# Nanobody substitutions against a metal-dependent transcriptional regulator

A glutamate on one helix of the target, a metal-dependent transcriptional regulator from the Terrabacteria group, meets two binding loops of the starting nanobody at once. All structures and changes in binding described here come from computation, not experiment.

Target sequence: MSKKIYESGEMYLETILRLKETQETVRFVDIVKETKKAKSTVSQALTELKTKSFLKEGPNGELLLTKKGRKVAEDIYEKHCILTEFFIKLGVDPRIAEEDSCKFEHDISEETFQAIKKALEKGEPL

Starting nanobody: EVQLVESGGGLVQAGGSLRLSCVASGIILDNFIAAWYRQPPGNERDWVATIGDYGDGYADSVKGRFTVSRDNAKNTLYLQMNSLEPEDTATYYCWDIRNSIWGQGTLVTVSS

The predicted pose of the binder on its target:
Amino acid sequence: MSKKIYESGEMYLETILRLKETQETVRFVDIVKETKKAKSTVSQALTELKTKSFLKEGPNGELLLTKKGRKVAEDIYEKHCILTEFFIKLGVDPRIAEEDSCKFEHDISEETFQAIKKALEKGEPL
Amino acid sequence: EVQLVESGGGLVQAGGSLRLSCVASGIILDNFIAAWYRQPPGNERDWVATIGDYGDGYADSVKGRFTVSRDNAKNTLYLQMNSLEPEDTATYYCWDIRNSIWGQGTLVTVSS
């Protein structure tokens, strides 16, 4: 646990992963635009992630996930998707469901997440 | 360059049916959450229906009357609208969660 990151670090890694699905290259300005955070806040967060070996910067300023960073991003993205579908199944507007998933995905315990995932996979009425 | 294009709107009498289509390009709809919204004249966009990997969801006002589906081979989302009411009159929009993008909309008018 010597290289633990906080919830905000997970958000940035997930953001990079998501943007790469629709863009060939992801740069600092894309993260500022997507997260709507102050440039100084984003700069500090990305620097910490590079220092902790979750992220690296390519020769043209592109942001690249390391294996470690990609694993974190993929785990959070799965939680995002599962929680979003869970809230929608409860009758929540998808935009609200996604916003609320962003709030919960970093803090939900693994036990609770797996229970939600199993309930969705069973197709039980909620 | 993700794009969503809605079609199938028109004028229909109350009690009638319409099927809307949303053709996506630049993304594959398979494994994504996609949704239909509607905007009545002079109002905000309201959620109508959603399709995802674990089933579909509906707003209370359309349950039992509307059915969402998708055809992955055609990269197309559908909304089957039955038992239409004048209150269903709106511009209908397709929305993609991954890119947070909207189509241009298709107008549905339900006359009494």

Residues are numbered sequentially, not by an antibody scheme. The glutamate, target Glu85, contacts the binder's CDR1 and CDR2. Binder framework residues cover target Asp93, Pro94 and Arg95, while CDR3 reaches target Glu21, Tyr77 and Glu98. Each step makes substitutions in the parent, the best binder up to that point.

## Step 1: Ala35Leu/Asp53Pro/Ile97Phe

According to the prediction, Ala35Leu/Asp53Pro/Ile97Phe binds far worse than the parent. No reliable pose emerges. In the parent, Ala35 grazes target Pro94, the Asp53 backbone hydrogen-bonds to target Glu85, and Ile97 rests on target Glu98. Proline may disturb that backbone bond, or the larger side chains may crowd the interface.

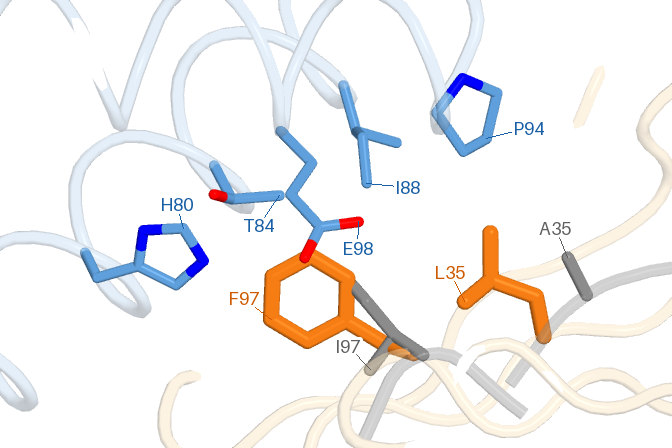
Ile97Phe and Ala35Leu near target Pro94 and Glu98, with old side chains gray, new ones orange and target residues blue. Dashes in these pictures mark polar contacts in a single prediction; the text goes by what most predictions agree on, which may be fewer bonds.

## Step 2: Ile33Thr/Tyr54Ile/Ile97Ser

With Ile33Thr/Tyr54Ile/Ile97Ser, the modelled association deteriorates sharply. The complex has no dependable arrangement. In the parent, Ile33 lies on target Thr84, Glu85 and Ile88, and Tyr54 spans target Ile82, Glu85, Leu120 and Glu121. All three replacements reduce side-chain bulk, plausibly at the expense of packing.

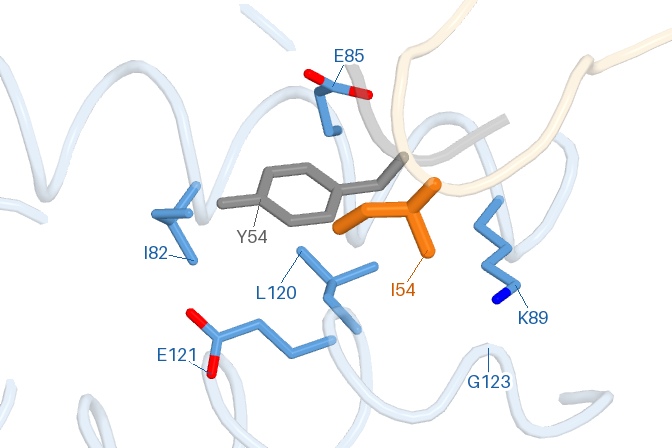
Tyr54Ile, overlaid on the parent's pose, near target Ile82, Glu85 and Leu120.

## Step 3: Ala35Glu/Trp95Leu

Against the parent, Ala35Glu/Trp95Leu likely loses heavily on binding. Its placement is uncertain. Leucine offers less surface than Trp95, which covers target Pro94 and Arg95, and glutamate may be hard to bury beside that proline.

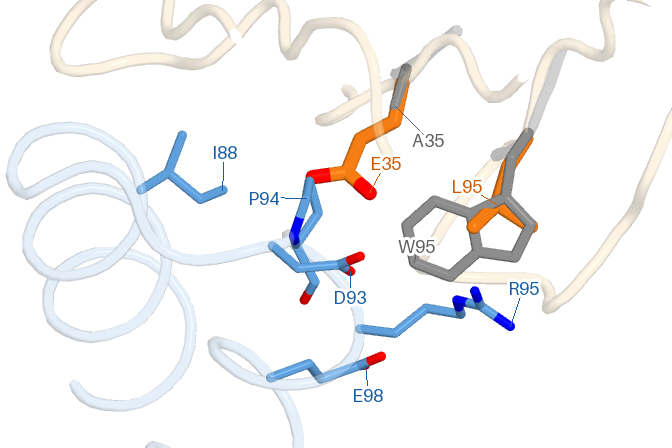
Ala35Glu and Trp95Leu, overlaid on the parent's pose, near target Pro94 and Arg95.

## Step 4: Ile33Met/Tyr54Ile/Arg98Ala

Ile33Met/Tyr54Ile/Arg98Ala is predicted to bind much more weakly than the parent. No credible pose remains. Besides altering both side chains that rest on target Glu85, it removes Arg98's salt bridge to target Glu21 and hydrogen bond to target Tyr77. These effects cannot be separated.

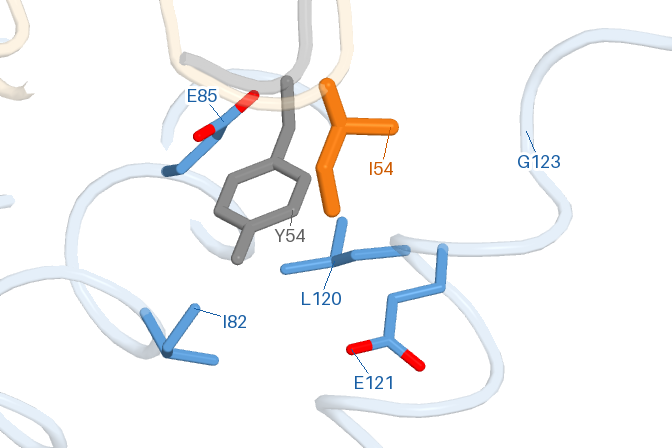
Tyr54Ile near target Ile82, Glu85, Leu120 and Glu121.

## Step 5: Tyr54Leu/Ile97Lys

With Tyr54Leu/Ile97Lys, the predicted association falls off steeply. The binder finds no definite position. Lysine could in principle pair with target Glu98, which Ile97 touches, but any such benefit does not rescue this variant.

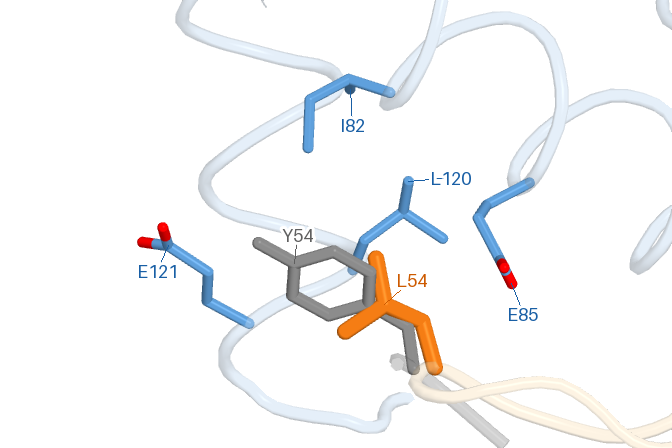
Tyr54Leu near target Ile82, Glu85, Leu120 and Glu121.

## Step 6: Ala35Ile/Tyr54Leu

Ala35Ile/Tyr54Leu likely trails the parent by a wide margin on binding. The pose is again unresolved. Isoleucine may crowd target Pro94, although the recurring losses suggest that a branched aliphatic side chain is a poor substitute for the flat Tyr54 ring. The starting design remains the parent.

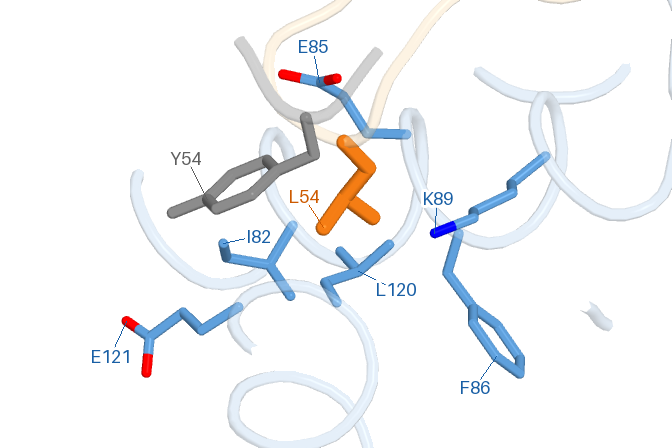
Tyr54Leu, overlaid on the parent's pose, near target Ile82, Glu85 and Leu120.

## Step 7: Ile28Asn/Arg98Leu/Asn99His

According to the prediction, Ile28Asn/Arg98Leu/Asn99His binds better than the parent. Leu98 gives up arginine's polar bonds and packs against target Tyr77 and Cys81. Whereas Asn99 only brushes target Thr22, His99 lies against it and hydrogen-bonds to target Glu21. Position 28 makes no persistent contact before or after. The two CDR3 changes may be complementary, one covering a nonpolar patch and the other taking over the glutamate. All three substitutions carry forward.

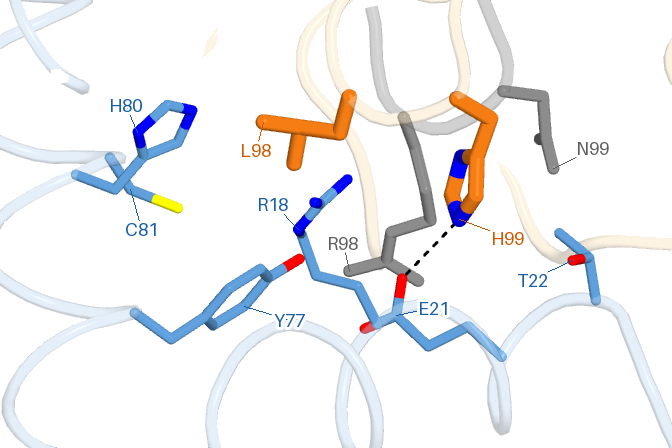
Arg98Leu and Asn99His near target Glu21, Thr22, Tyr77 and Cys81.

## Step 8: Gly26Thr/Tyr54Arg/His99Leu

With Gly26Thr/Tyr54Arg/His99Leu, the computed association weakens greatly. No trustworthy pose results. Leucine cannot reproduce the His99 hydrogen bond to target Glu21, a residue that Gly26 only skims. Arginine at 54 does not save the variant, despite the target glutamates nearby.

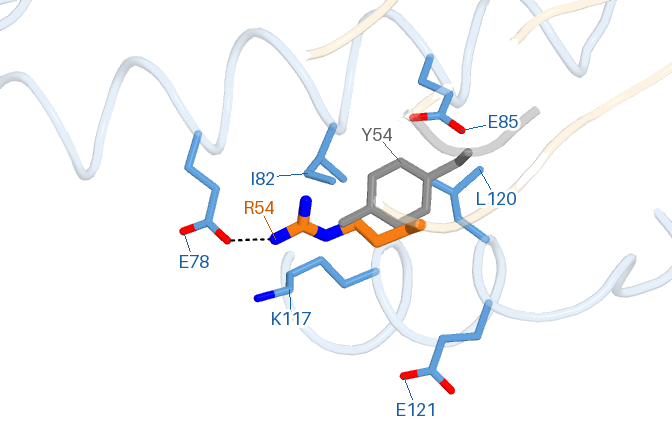
Tyr54Arg near target Glu78, Glu85 and Glu121.

## Step 9: Tyr54Gly/Asp56Glu/Leu98Trp

Against the parent, Tyr54Gly/Asp56Glu/Leu98Trp likely loses substantially on binding. The model settles on no clear pose. Glycine removes the Tyr54 ring entirely, and tryptophan may be too large for Leu98's place on target Tyr77 and Cys81. Asp56 has only marginal contact, with target Lys89.

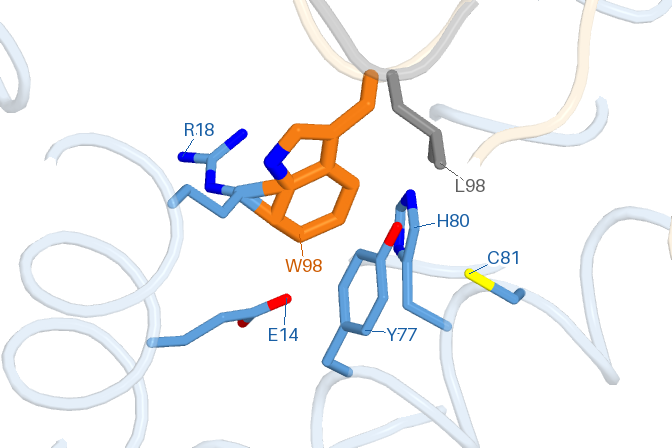
Leu98Trp near target Arg18, Tyr77 and Cys81.

## Step 10: Ile33Val/Tyr54Gly/Leu98Tyr

The prediction places Ile33Val/Tyr54Gly/Leu98Tyr far below the parent for binding. The docking is again unreliable. Valine shortens a side chain resting on target Thr84 and Glu85. Because Tyr54Gly recurs, neither this step nor the previous one shows whether position 98 tolerates a ring.

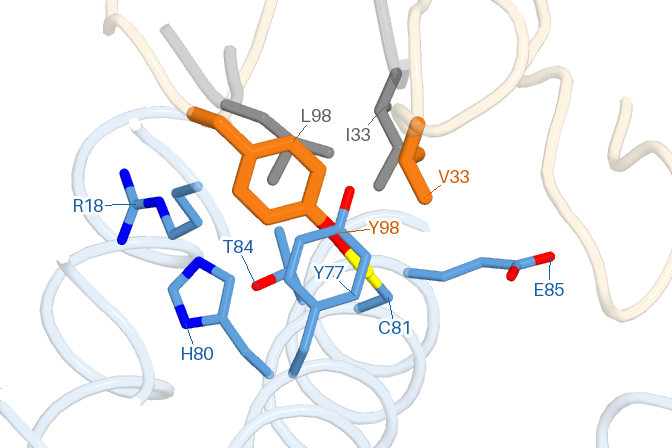
Leu98Tyr and Ile33Val near target Tyr77, Cys81, Thr84 and Glu85.

## Step 11: Gly55Ser/Leu98Asn

With Gly55Ser/Leu98Asn, the modelled association seems to hold. Ser55 hydrogen-bonds to target Glu85 through backbone and side chain, where glycine scarcely makes contact. Asn98 exchanges leucine's packing for a hydrogen bond to target Tyr77, while the bonds from His99 to target Glu21 and from binder Arg45 to target Arg95 disappear. Gains and losses may cancel, and the parent is retained.

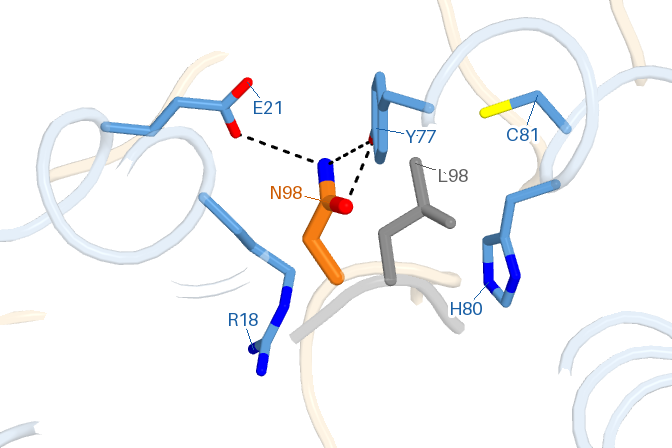
Leu98Asn near target Glu21, Tyr77 and Cys81.

## Step 12: Gly57Val

Against the parent, Gly57Val likely wins on binding. Glycine makes no lasting contact, whereas valine sits on target Ile88 and Lys89. The gain belongs to this single CDR2 substitution and probably reflects burial of the isoleucine and the hydrocarbon part of the lysine. Val57 is kept.

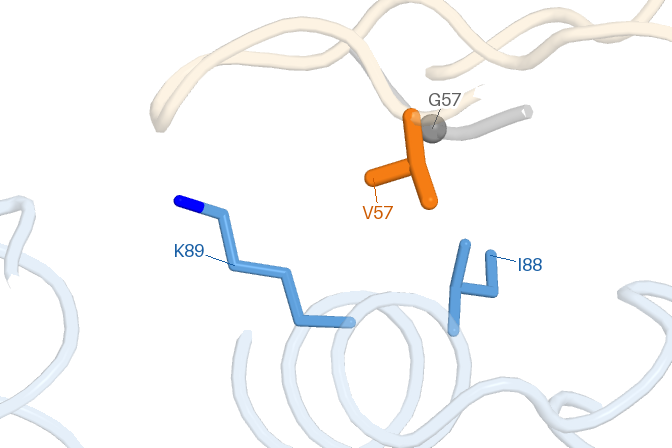
Gly57Val near target Ile88 and Lys89.

## Step 13: Leu29Ser/Ile33Leu

According to the prediction, Leu29Ser/Ile33Leu binds more tightly than the parent. Ser29 hydrogen-bonds to target Glu21, where leucine has no stable contact. Ile33 by now lies on target Cys81 and Glu85, whereas Leu33 covers target Thr84, Glu85 and Ile88. Binder Asn28 also gains a backbone-to-backbone bond with target Glu21, and Asn31 packs on target Tyr77 and Cys81. CDR1 as a whole appears better seated, and both substitutions are kept.

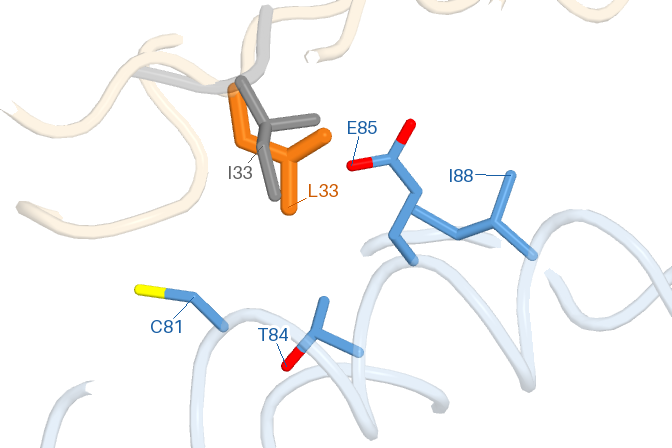
Ile33Leu near target Cys81, Thr84, Glu85 and Ile88.

## Step 14: Asn31His/Tyr54His/Gly55Ser

With Asn31His/Tyr54His/Gly55Ser, the predicted association improves. His31 keeps asparagine's contacts with target Tyr77 and Cys81. His54 loses tyrosine's contacts with target Ile82 and Lys89 but retains those with target Glu85, Leu120 and Glu121, suggesting that a smaller aromatic ring suffices. Ser55 again bonds to target Glu85. All three enter the parent, though none can be credited alone.

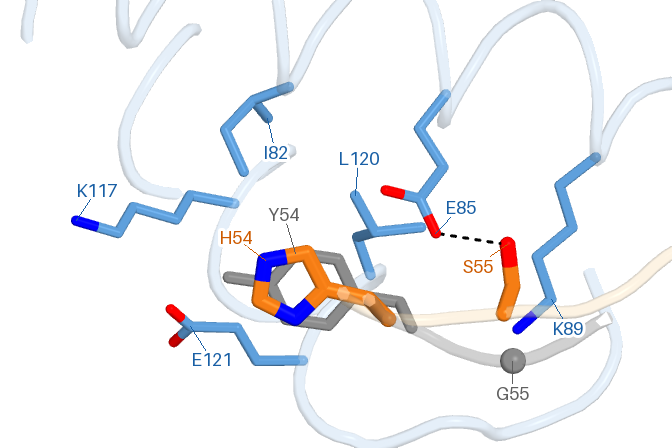
Tyr54His and Gly55Ser near target Glu85, Leu120 and Glu121.

## Step 15: Asn28Lys/Leu33His

Against the parent, Asn28Lys/Leu33His likely loses a great deal of affinity. The binder shifts, and His33 meets target Glu21 and Tyr77 instead of Leu33's patch on target Thr84, Glu85 and Ile88. Lys28 keeps the backbone bond to target Glu21 and adds contact with target Thr22 and Gln23, but binder His31 and Tyr37 lose packing. A polar ring may fit poorly in leucine's place.

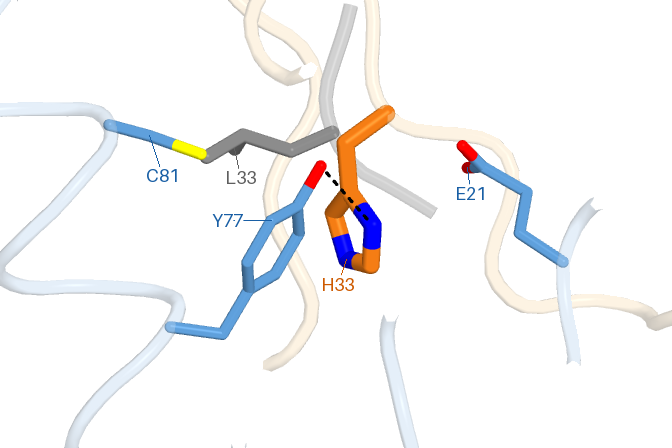
Leu33His near target Glu21, Tyr77 and Cys81, with the parent overlaid on the new pose.

## Step 16: Asn28Tyr/Thr50Met/His54Asn

Asn28Tyr/Thr50Met/His54Asn is predicted to bind less well than the parent. Tyr28 and Met50 preserve the contacts with target Glu21 and Ile88, respectively, and Asn54 even adds a hydrogen bond to target Glu85. However, Leu33 leaves target Ile88 and Asp53 loses its backbone bond to target Glu85. These losses may outweigh the new contacts, including those of binder Ile27, Ala35 and Tyr37.

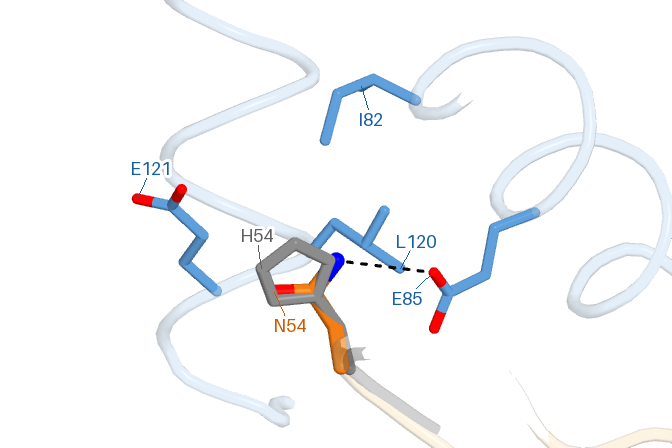
His54Asn near target Glu85, Leu120 and Glu121.

## Step 17: Ile27Asn

With Ile27Asn, the modelled association deteriorates. Both side chains make only glancing contact with target Glu21 and Thr22, so the contacts do not explain the loss. Isoleucine might help to shape CDR1, and it stays.

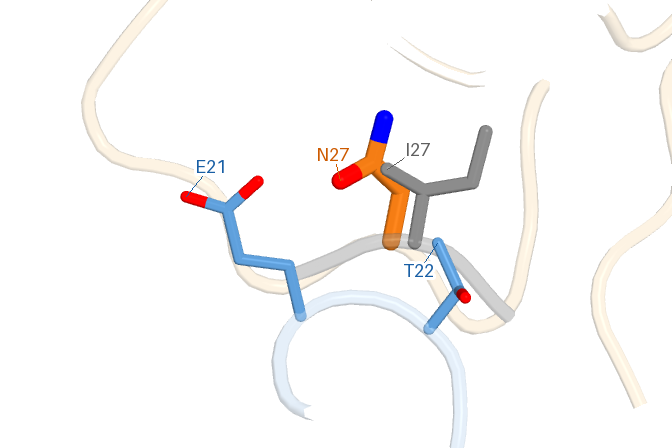
Ile27Asn near target Glu21 and Thr22.

## Step 18: Asp30Lys

Against the parent, Asp30Lys likely ties on binding. Aspartate only grazes target Glu21, whereas lysine forms a salt bridge with target Glu74. His54 gains packing on target Ile82, and Tyr37 loses it on target Arg95. An ion pair at the rim may add little because water competes for both charges. The parent stands.

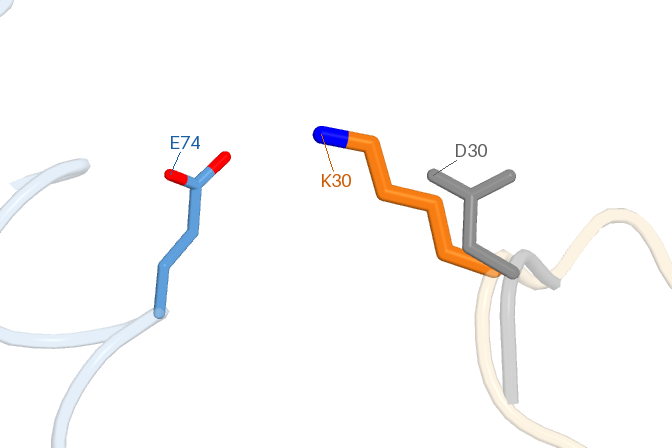
Asp30Lys near target Glu74.

## Step 19: Asp30Lys/Ile97Val

According to the prediction, Asp30Lys/Ile97Val binds about as well as the parent. The Lys30 salt bridge is absent here, suggesting that it is fragile. Val97 keeps isoleucine's contacts with target Pro94 and Glu98, although binder Trp95 loses contact with that proline. Neither substitution is adopted.

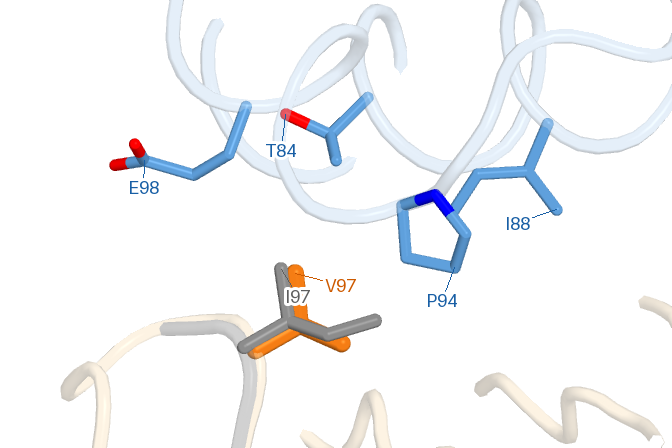
Ile97Val near target Pro94 and Glu98.

## The accumulated substitutions

The best design comes from step 14 and carries Ile28Asn/Leu29Ser/Asn31His/Ile33Leu/Tyr54His/Gly55Ser/Gly57Val/Arg98Leu/Asn99His. It is predicted to bind far better than the starting nanobody, with a confidently modelled interface.

Final sequence: EVQLVESGGGLVQAGGSLRLSCVASGINSDHFLAAWYRQPPGNERDWVATIGDHSDVYADSVKGRFTVSRDNAKNTLYLQMNSLEPEDTATYYCWDILHSIWGQGTLVTVSS

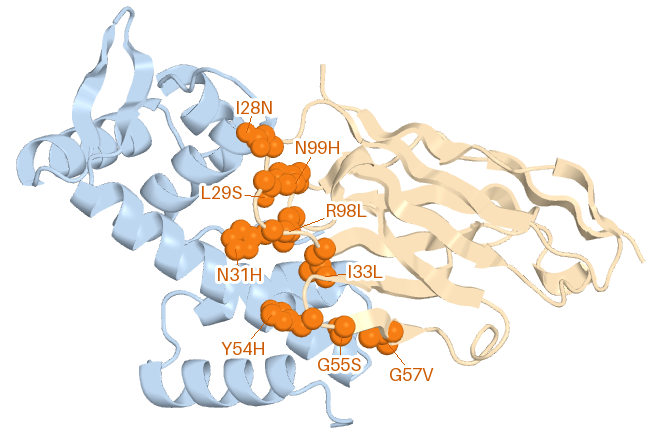
The final complex, with the target pale blue, the binder pale orange and side chains that differ from the start as orange spheres.

The predictions favor uncharged hydrogen-bonding partners for two target glutamates. Target Glu85 is held by binder Ser55 and the backbone at 53 and 54, and target Glu21 by binder Ser29, His99 and the backbone at 28.

Between and around these sites, they favor moderately sized nonpolar side chains: binder Leu33 and Val57 on target Ile88, and Leu98 beside His31 on target Cys81. An aromatic ring at binder position 54 appears to suit target Leu120 and Glu121. Binder Tyr37, Trp47, Trp95 and Ile97 cover target Pro94 and its neighbors throughout the improvements.

The predictions disfavor asparagine at binder position 27 and show no benefit from lysine at 30. Nonaromatic residues at 54, polar residues at 33, larger residues at 35 and loss of Trp95 also look best avoided, although each appears only alongside other substitutions.